# Designing a minibinder for D,D-heptose 1,7-bisphosphate phosphatase

The target is D,D-heptose 1,7-bisphosphate phosphatase from Clostridia.

Target sequence: MQKAVFLDRDGVINDNKMPVNKPEDFIFFPWTFEAIKMLNNAGYPVFVVTNQGGIEMGHLTHEDLKNIHDQMLADFHRQNIFICDIAYCPHFQSKCECRKPAPGMLFKLAKKHHIDLKASYMVGDREVDMDAGRRAGCKTIKIGKPCKNADYTAKNLLDAAKIIISAS

Starting binder: RAREELERLQRRFQRELRRVVEEYRRSRRGGSGGGSSRDEHPHTYQAENIFRIFREYRENLRKFRKRNFV

This is the structural model for those sequences.
Amino acid sequence: MQKAVFLDRDGVINDNKMPVNKPEDFIFFPWTFEAIKMLNNAGYPVFVVTNQGGIEMGHLTHEDLKNIHDQMLADFHRQNIFICDIAYCPHFQSKCECRKPAPGMLFKLAKKHHIDLKASYMVGDREVDMDAGRRAGCKTIKIGKPCKNADYTAKNLLDAAKIIISAS
Amino acid sequence: RAREELERLQRRFQRELRRVVEEYRRSRRGGSGGGSSRDEHPHTYQAENIFRIFREYRENLRKFRKRNFV
Repeated sequence: MQKAVFLDRDGVINDNKMPVNKPEDFIFFPWTFEAIKMLNNAGYPVFVVTNQGGIEMGHLTHEDLKNIHDQMLADFHRQNIFICDIAYCPHFQSKCECRKPAPGMLFKLAKKHHIDLKASYMVGDREVDMDAGRRAGCKTIKIGKPCKNADYTAKNLLDAAKIIISAS
Repeated sequence: RAREELERLQRRFQRELRRVVEEYRRSRRGGSGGGSSRDEHPHTYQAENIFRIFREYRENLRKFRKRNFV
């Protein structure tokens, strides 16, 4: 089984000041490419786990989200940066097992890809990310303010990548 | 030299990842999107190849660090 790094998308990979409903709305943070490249080069496969309740609310479609993620992956691949898989939850108020703080997306990716969750990290900027990671058995890194279920606190994704590499 | 060995390992790793990415890009362009079976996703096949490349790279890094620990 492999160890991995799971990333939230909005507020971790991309700026979240505005809703992201189309590819042109998606703006990378200045440090995103360097951070993920560091993780790849340290031998960590990277996954994305993202709540996308805007789909249930009618702000975008599954196809819109696919187009956003296709552009994101293309931009990464031009820089030799690799995301192994993406899990998303389209729900907002509907009952489901996938929307964070539930751990369902992490369990799905771990089963599909034979990931050792106990040896893996969950990185997010919200409390729900830490809760999901903790429930899945991951080590947790909170971007921004500390919170209860965070094992580490980082200023941004680049700082989080450095923490993960140092802990190895 | 240890630095040169590490650089060679990283270049090989990146070369293998680039190859997998190009295979992935070709499969996506050949598929017109939508309508495909859920379990026929090219991502699944590419993920398995990516994992093998990462596994081999991590093992090579482990061996490198063991040889160059001192």

All structures and binding effects described here are computed predictions, and none has been measured.

## Contacts with target K66 and Q2

The first variant, R28->H/R55->E, is predicted to bind on a par with the starting design. On binder helix 1, R28 lies near target K66, a like charge, while histidine has no lasting contact. On helix 2, R55 only grazes target Q2, whereas glutamate rests against it and forms a hydrogen bond. Both changes look helpful, yet they bring no net gain and are not kept.

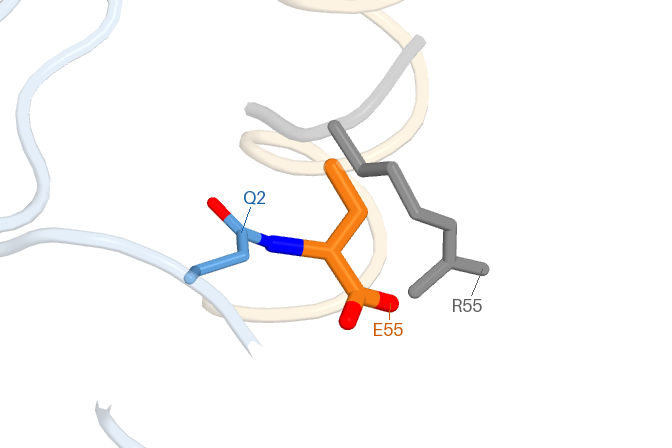
R55->E beside target Q2, with the old side chain in gray, the new one in orange and target residues in blue. Dashes in these pictures mark polar contacts in a single prediction; the text goes by what most predictions agree on, which may be fewer bonds.

## Contacts around target N40 to P45

Next comes F54->I/Y57->V, and the computed verdict is a loss. Binder F54 lies across target N40, G43, Y44 and P45. Binder Y57 leans on N41 and G43 and hydrogen-bonds to the N41 backbone. With the smaller, branched replacements, the binder has no reliable placement on the target. Lost aromatic surface is a plausible cause, though neither edit can be singled out.

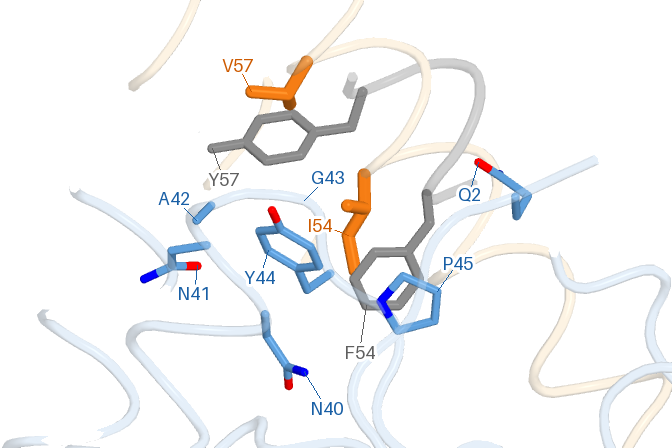
F54->I/Y57->V laid onto the earlier pose, near target N40, N41, G43, Y44 and P45.

With F13->S in place, predicted binding falls. F13, on binder helix 1, packs against target N40, and the serine variant yields no trustworthy model of the complex. Serine is small and polar, so it probably cannot replace the surface that the ring supplies.

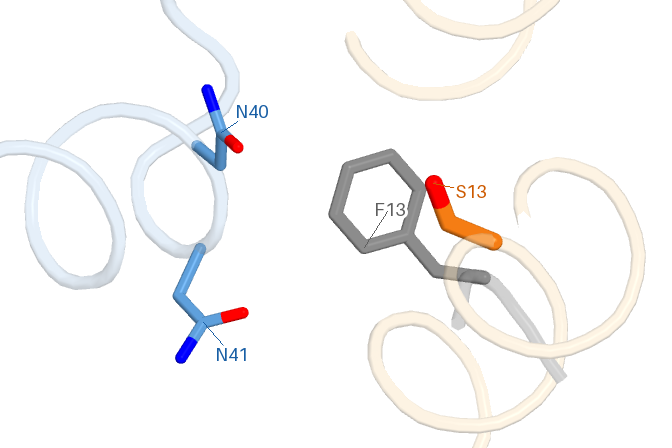
F13->S near target N40 and N41.

Introduced into this binder, Q14->N has no appreciable effect on predicted binding. Binder Q14 hydrogen-bonds to target N41. Asparagine carries the same amide on a shorter arm and only brushes target N41 and N80. The hydrogen bond therefore seems dispensable, but Q14 stays for want of a gain.

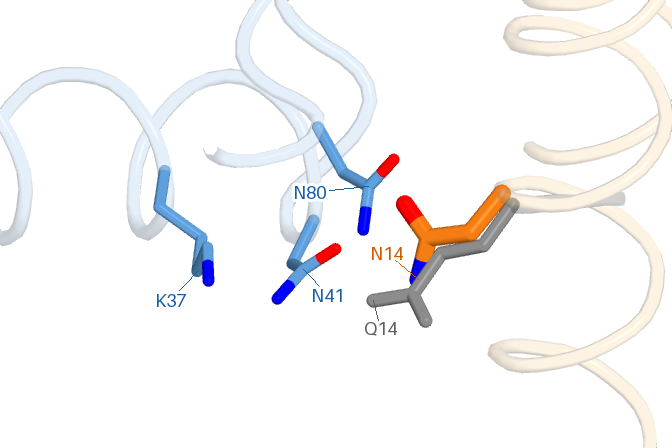
Q14->N near target K37, N41 and N80.

F54->D is expected to make the binder inferior to the best design so far, still the starting one. The ring covering target N40 and G43 to P45 gives way to a short carboxylate, and the binder's position becomes uncertain. Aspartate offers little packing surface, and burying its charge would probably be costly.

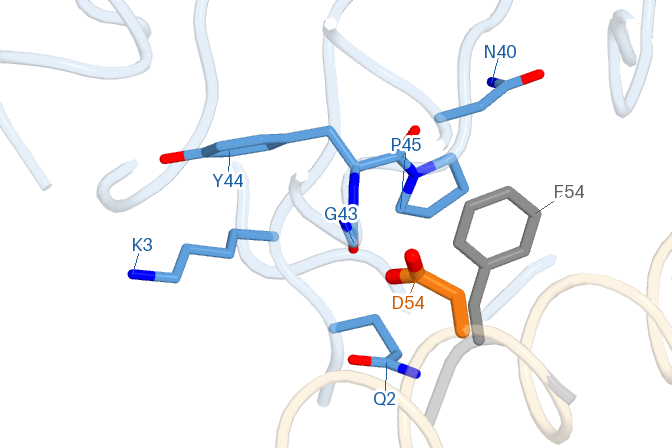
F54->D laid onto the earlier pose, near target N40, G43, Y44 and P45.

## Helix 2 along the target surface

For F51->Y/L61->V, the prediction is a loss. Binder F51 sits against target P45, F47, H113 and I115, a largely hydrophobic patch, and has a backbone hydrogen bond with Q2. Binder L61 makes only glancing contact with target N41 and A42. The variant cannot be placed with confidence. Tyrosine's hydroxyl may suit the patch poorly, but the shorter side chain at 61 could also be responsible.

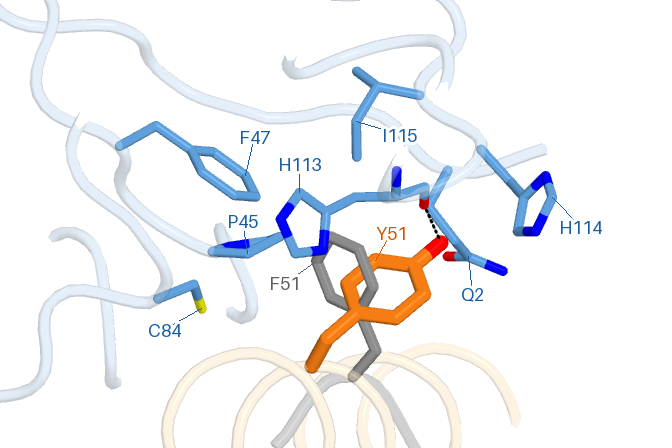
F51->Y among target Q2, P45, F47, H113 and I115.

With H43->Y/T44->R, modelled binding stays level. Binder H43 packs against target D85, while tyrosine meets L73 instead. Binder T44 touches and hydrogen-bonds to target K112, a contact that arginine does not sustain, perhaps because both are positive. Either these positions matter little or the effects cancel. Neither edit is retained.

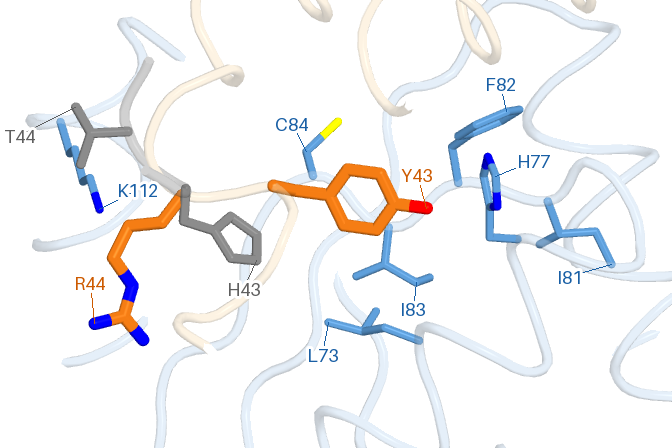
H43->Y/T44->R near target L73, H77 and K112.

R58->E impairs predicted binding. Binder R58 lies against target G43 and hydrogen-bonds to its backbone, and with glutamate no dependable bound arrangement emerges. Arginine can donate a hydrogen bond to a backbone carbonyl, whereas a carboxylate cannot, which may account for the loss.

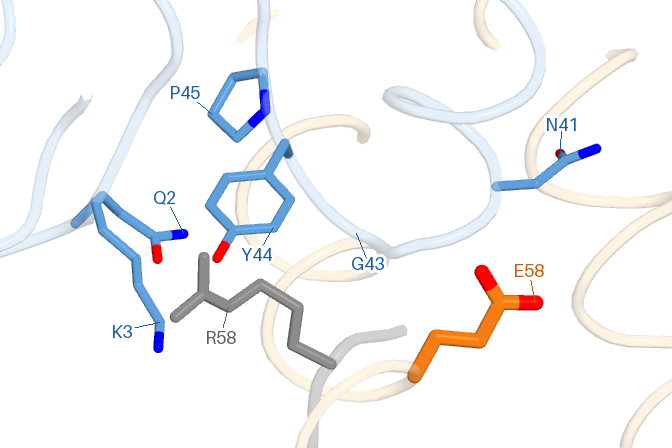
R58->E laid onto the earlier pose, near target K3, G43 and Y44.

F54->W is predicted to leave the binder worse than the best design so far. Tryptophan keeps an aromatic surface at the position facing target N40, G43, Y44 and P45, yet the complex is no longer modelled convincingly. Aromatic character alone seems insufficient, and the larger double ring may not fit.

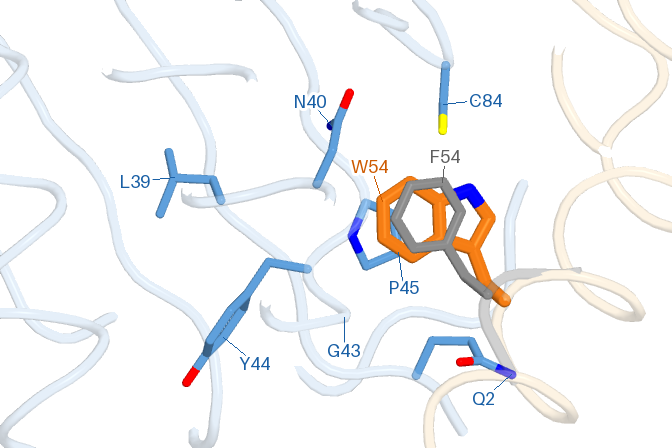
F54->W near target N40, G43, Y44 and P45.

## Packing against target F82 and P45

The computed verdict on L17->F is a loss. L17, on binder helix 1, packs against target F82. Pairing two aromatic rings might seem attractive, but the variant finds no well-defined way to sit on the target. Phenylalanine is bulkier than leucine and may crowd this contact.

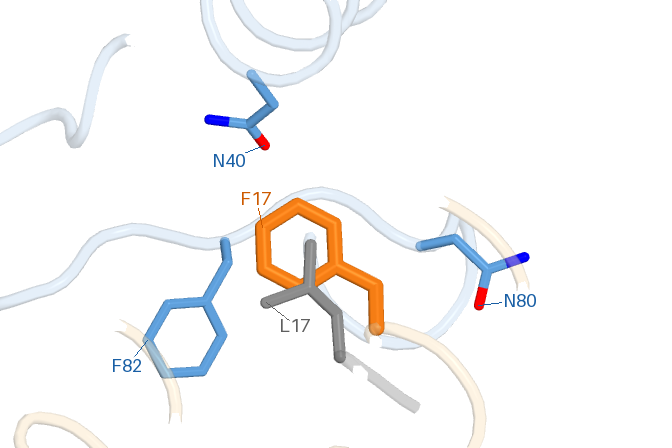
L17->F near target N40, N80 and F82.

With F54->M, predicted binding drops. Methionine is hydrophobic and flexible, but when it replaces the ring over target N40 and G43 to P45, the binder's placement is again unresolved. Taken with aspartate, tryptophan and the paired isoleucine edit, this suggests that the site needs the particular size and flat shape of phenylalanine.

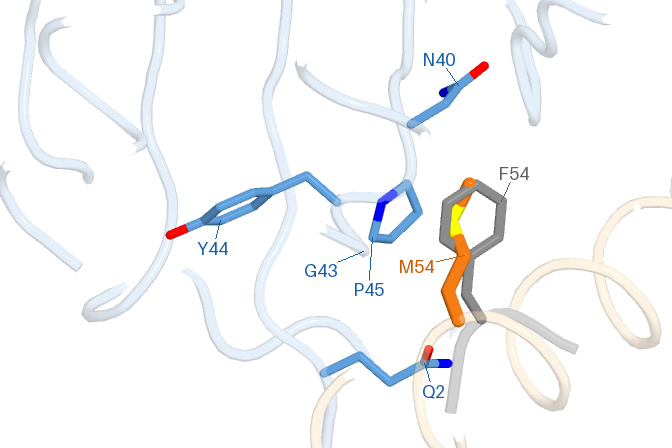
F54->M near target N40, G43, Y44 and P45.

## Helix 2 beside target N41 and F47

Y57->H improves predicted binding. Histidine keeps tyrosine's hydrogen bond to the backbone of target N41 but gives up the packing on N41 and G43. Elsewhere, binder F13 gains contact with target N41, and binder Q14 and R18 gain hydrogen bonds involving backbone atoms with target N80. Binder T44 loses its bond to target K112. The smaller ring may let helix 1 settle more closely. This variant becomes the best design so far.

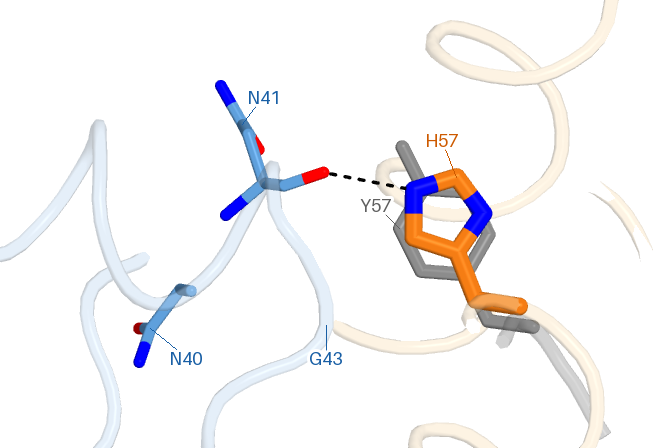
Y57->H near target N40, N41 and G43.

F51->M is expected to make the binder superior to the best design so far. In that design, binder F51 touches target Q2, P45, F47, C84 and H113, while methionine keeps only P45, F47 and C84. Binder F54 now also reaches target C84. Binder R58 gains a hydrogen bond to the backbone of target A42, although it approaches the like charge of K3. A slimmer hydrophobic side chain may allow its neighbours to seat better. M51 is carried forward with H57.

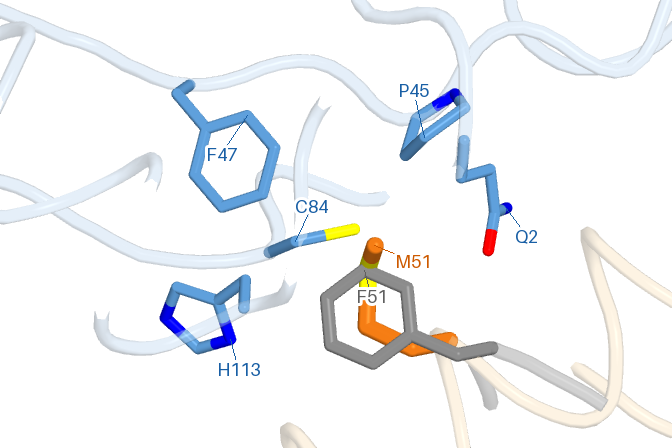
F51->M among target Q2, P45, F47, C84 and H113.

For M51->L, the computed result is neutral. Leucine preserves the packing on target P45 and F47, trades C84 for H113 and adds a backbone hydrogen bond with Q2. The position thus appears to suit a medium-sized, nonaromatic hydrophobic residue, with some freedom in shape. M51 remains.

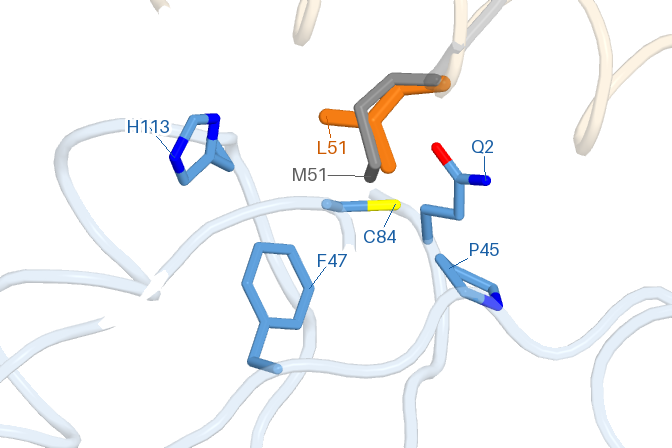
M51->L among target Q2, P45, F47, C84 and H113.

## Helix 1 beside target N41 and H77

With Q14->N, now in the design carrying M51 and H57, predicted binding holds level. Asparagine again loses the hydrogen bond to target N41 and only skims N41 and N80. Binder F13 also loses its contact with N41. The same result in a second background supports the view that this bond contributes little, and Q14 is left as it is.

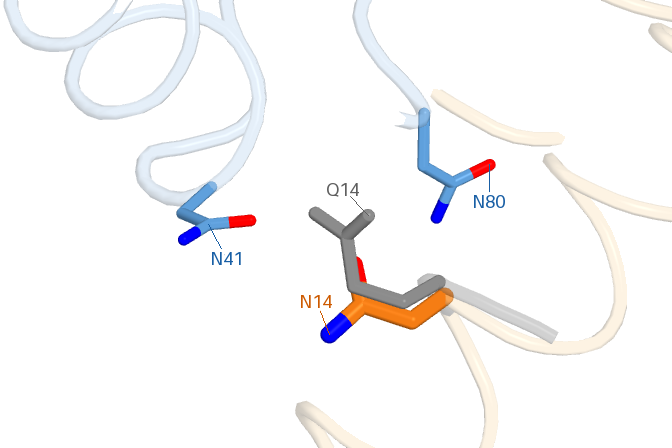
Q14->N near target N41 and N80.

Introducing Q10->I/R25->Y strengthens predicted binding. Binder Q10 packs on target N41 and hydrogen-bonds to its backbone, and isoleucine keeps only the packing. Binder R25 has no persistent partner, whereas tyrosine rests against target H77 and hydrogen-bonds to it. A ring bearing a hydroxyl is well suited to histidine, but the gain cannot be divided between the edits. Both join the best design so far.

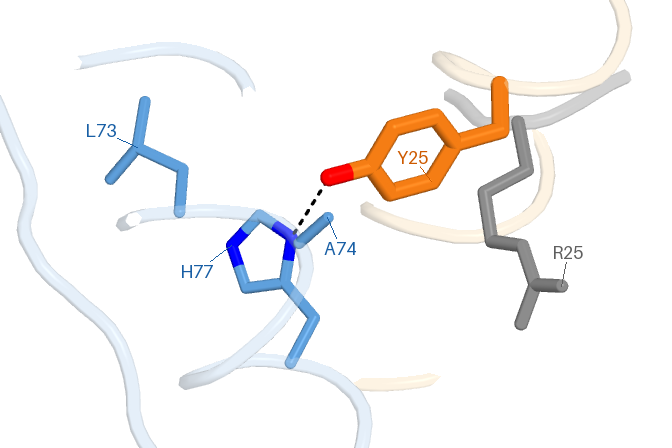
R25->Y near target L73, A74 and H77.

## Helix 2 beside target H113 and G43

A47->N is predicted to bind about as well as the best design so far. Binder A47 scarcely reaches target C84 and H113. The larger asparagine packs against H113, while binder R18 loses a hydrogen bond to target N80. The changes may offset each other, and alanine stays.

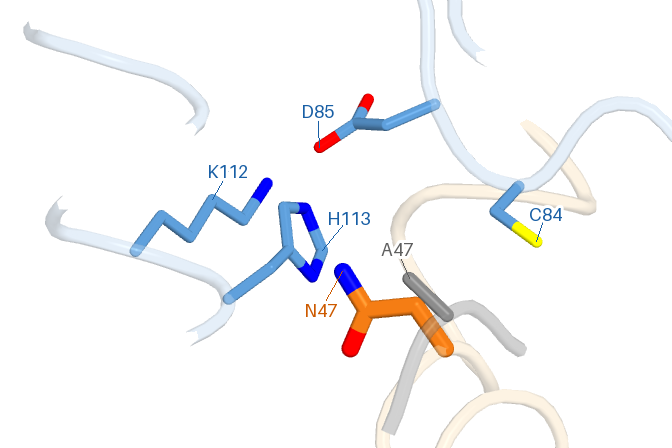
A47->N near target C84, D85, K112 and H113.

The computed verdict on R58->K is neutral. Binder R58 hydrogen-bonds to the backbone of target G43 and lies near the positive K3. Lysine bonds to the backbone of target A42 instead and packs on G43. Since glutamate fares worse here, a long, positive hydrogen-bond donor seems to be what this loop needs. R58 is retained.

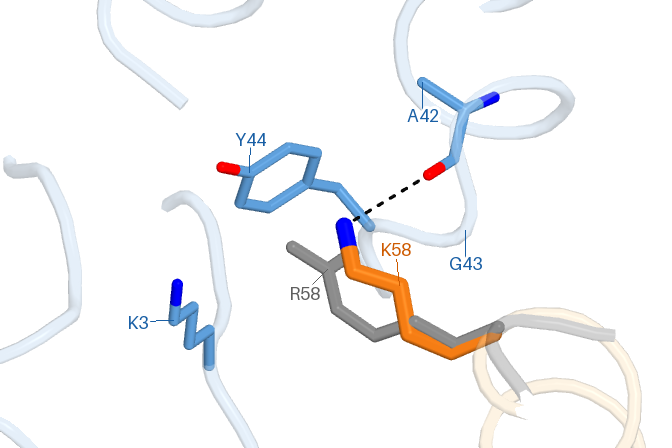
R58->K near target K3, A42 and G43.

## The complex as a whole

The best design overall carries Q10->I/R25->Y/F51->M/Y57->H. It is predicted to bind far better than the starting design, and its interface is modelled with confidence.

Final binder: RAREELERLIRRFQRELRRVVEEYYRSRRGGSGGGSSRDEHPHTYQAENIMRIFREHRENLRKFRKRNFV

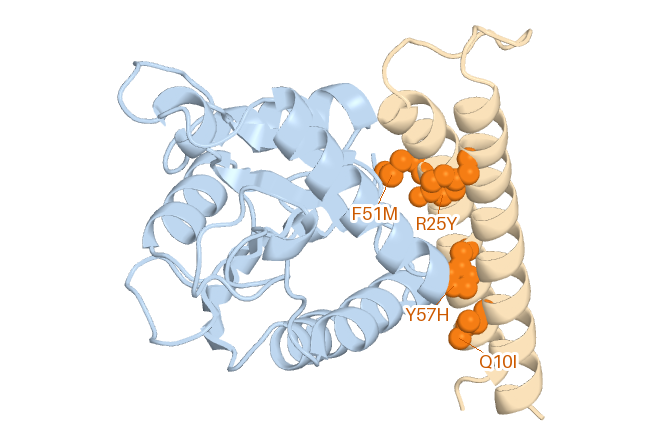
The final complex, with the target in pale blue, the binder in pale orange and side chains that differ from the start as orange spheres.

## What this target wants from a binder

On binder helix 2, the predictions favor phenylalanine at 54, spread over target N40, G43, Y44, P45 and C84. Beside it, they favor methionine or leucine at 51, against target P45 and F47. Histidine at 57 and arginine or lysine at 58 supply hydrogen bonds to the target backbone between N41 and G43.

On helix 1, they favor keeping F13 against target N40 and L17 against F82. V21 also packs on target H77 and F82, though it is never varied. Isoleucine at 10 and tyrosine at 25, facing target N41 and H77, are favored as a pair. Binder positions 14, 28, 43, 44, 47 and 55 tolerate the edits tried, some only tested in pairs, without a predicted gain.

The predictions argue against replacing F54, against serine at 13, phenylalanine at 17 and glutamate at 58, and against the pair F51->Y/L61->V. Overall, they favor hydrophobic side chains of well-matched size, supported by hydrogen bonds to the target backbone. Extra bulk or a new contact does not by itself improve predicted binding.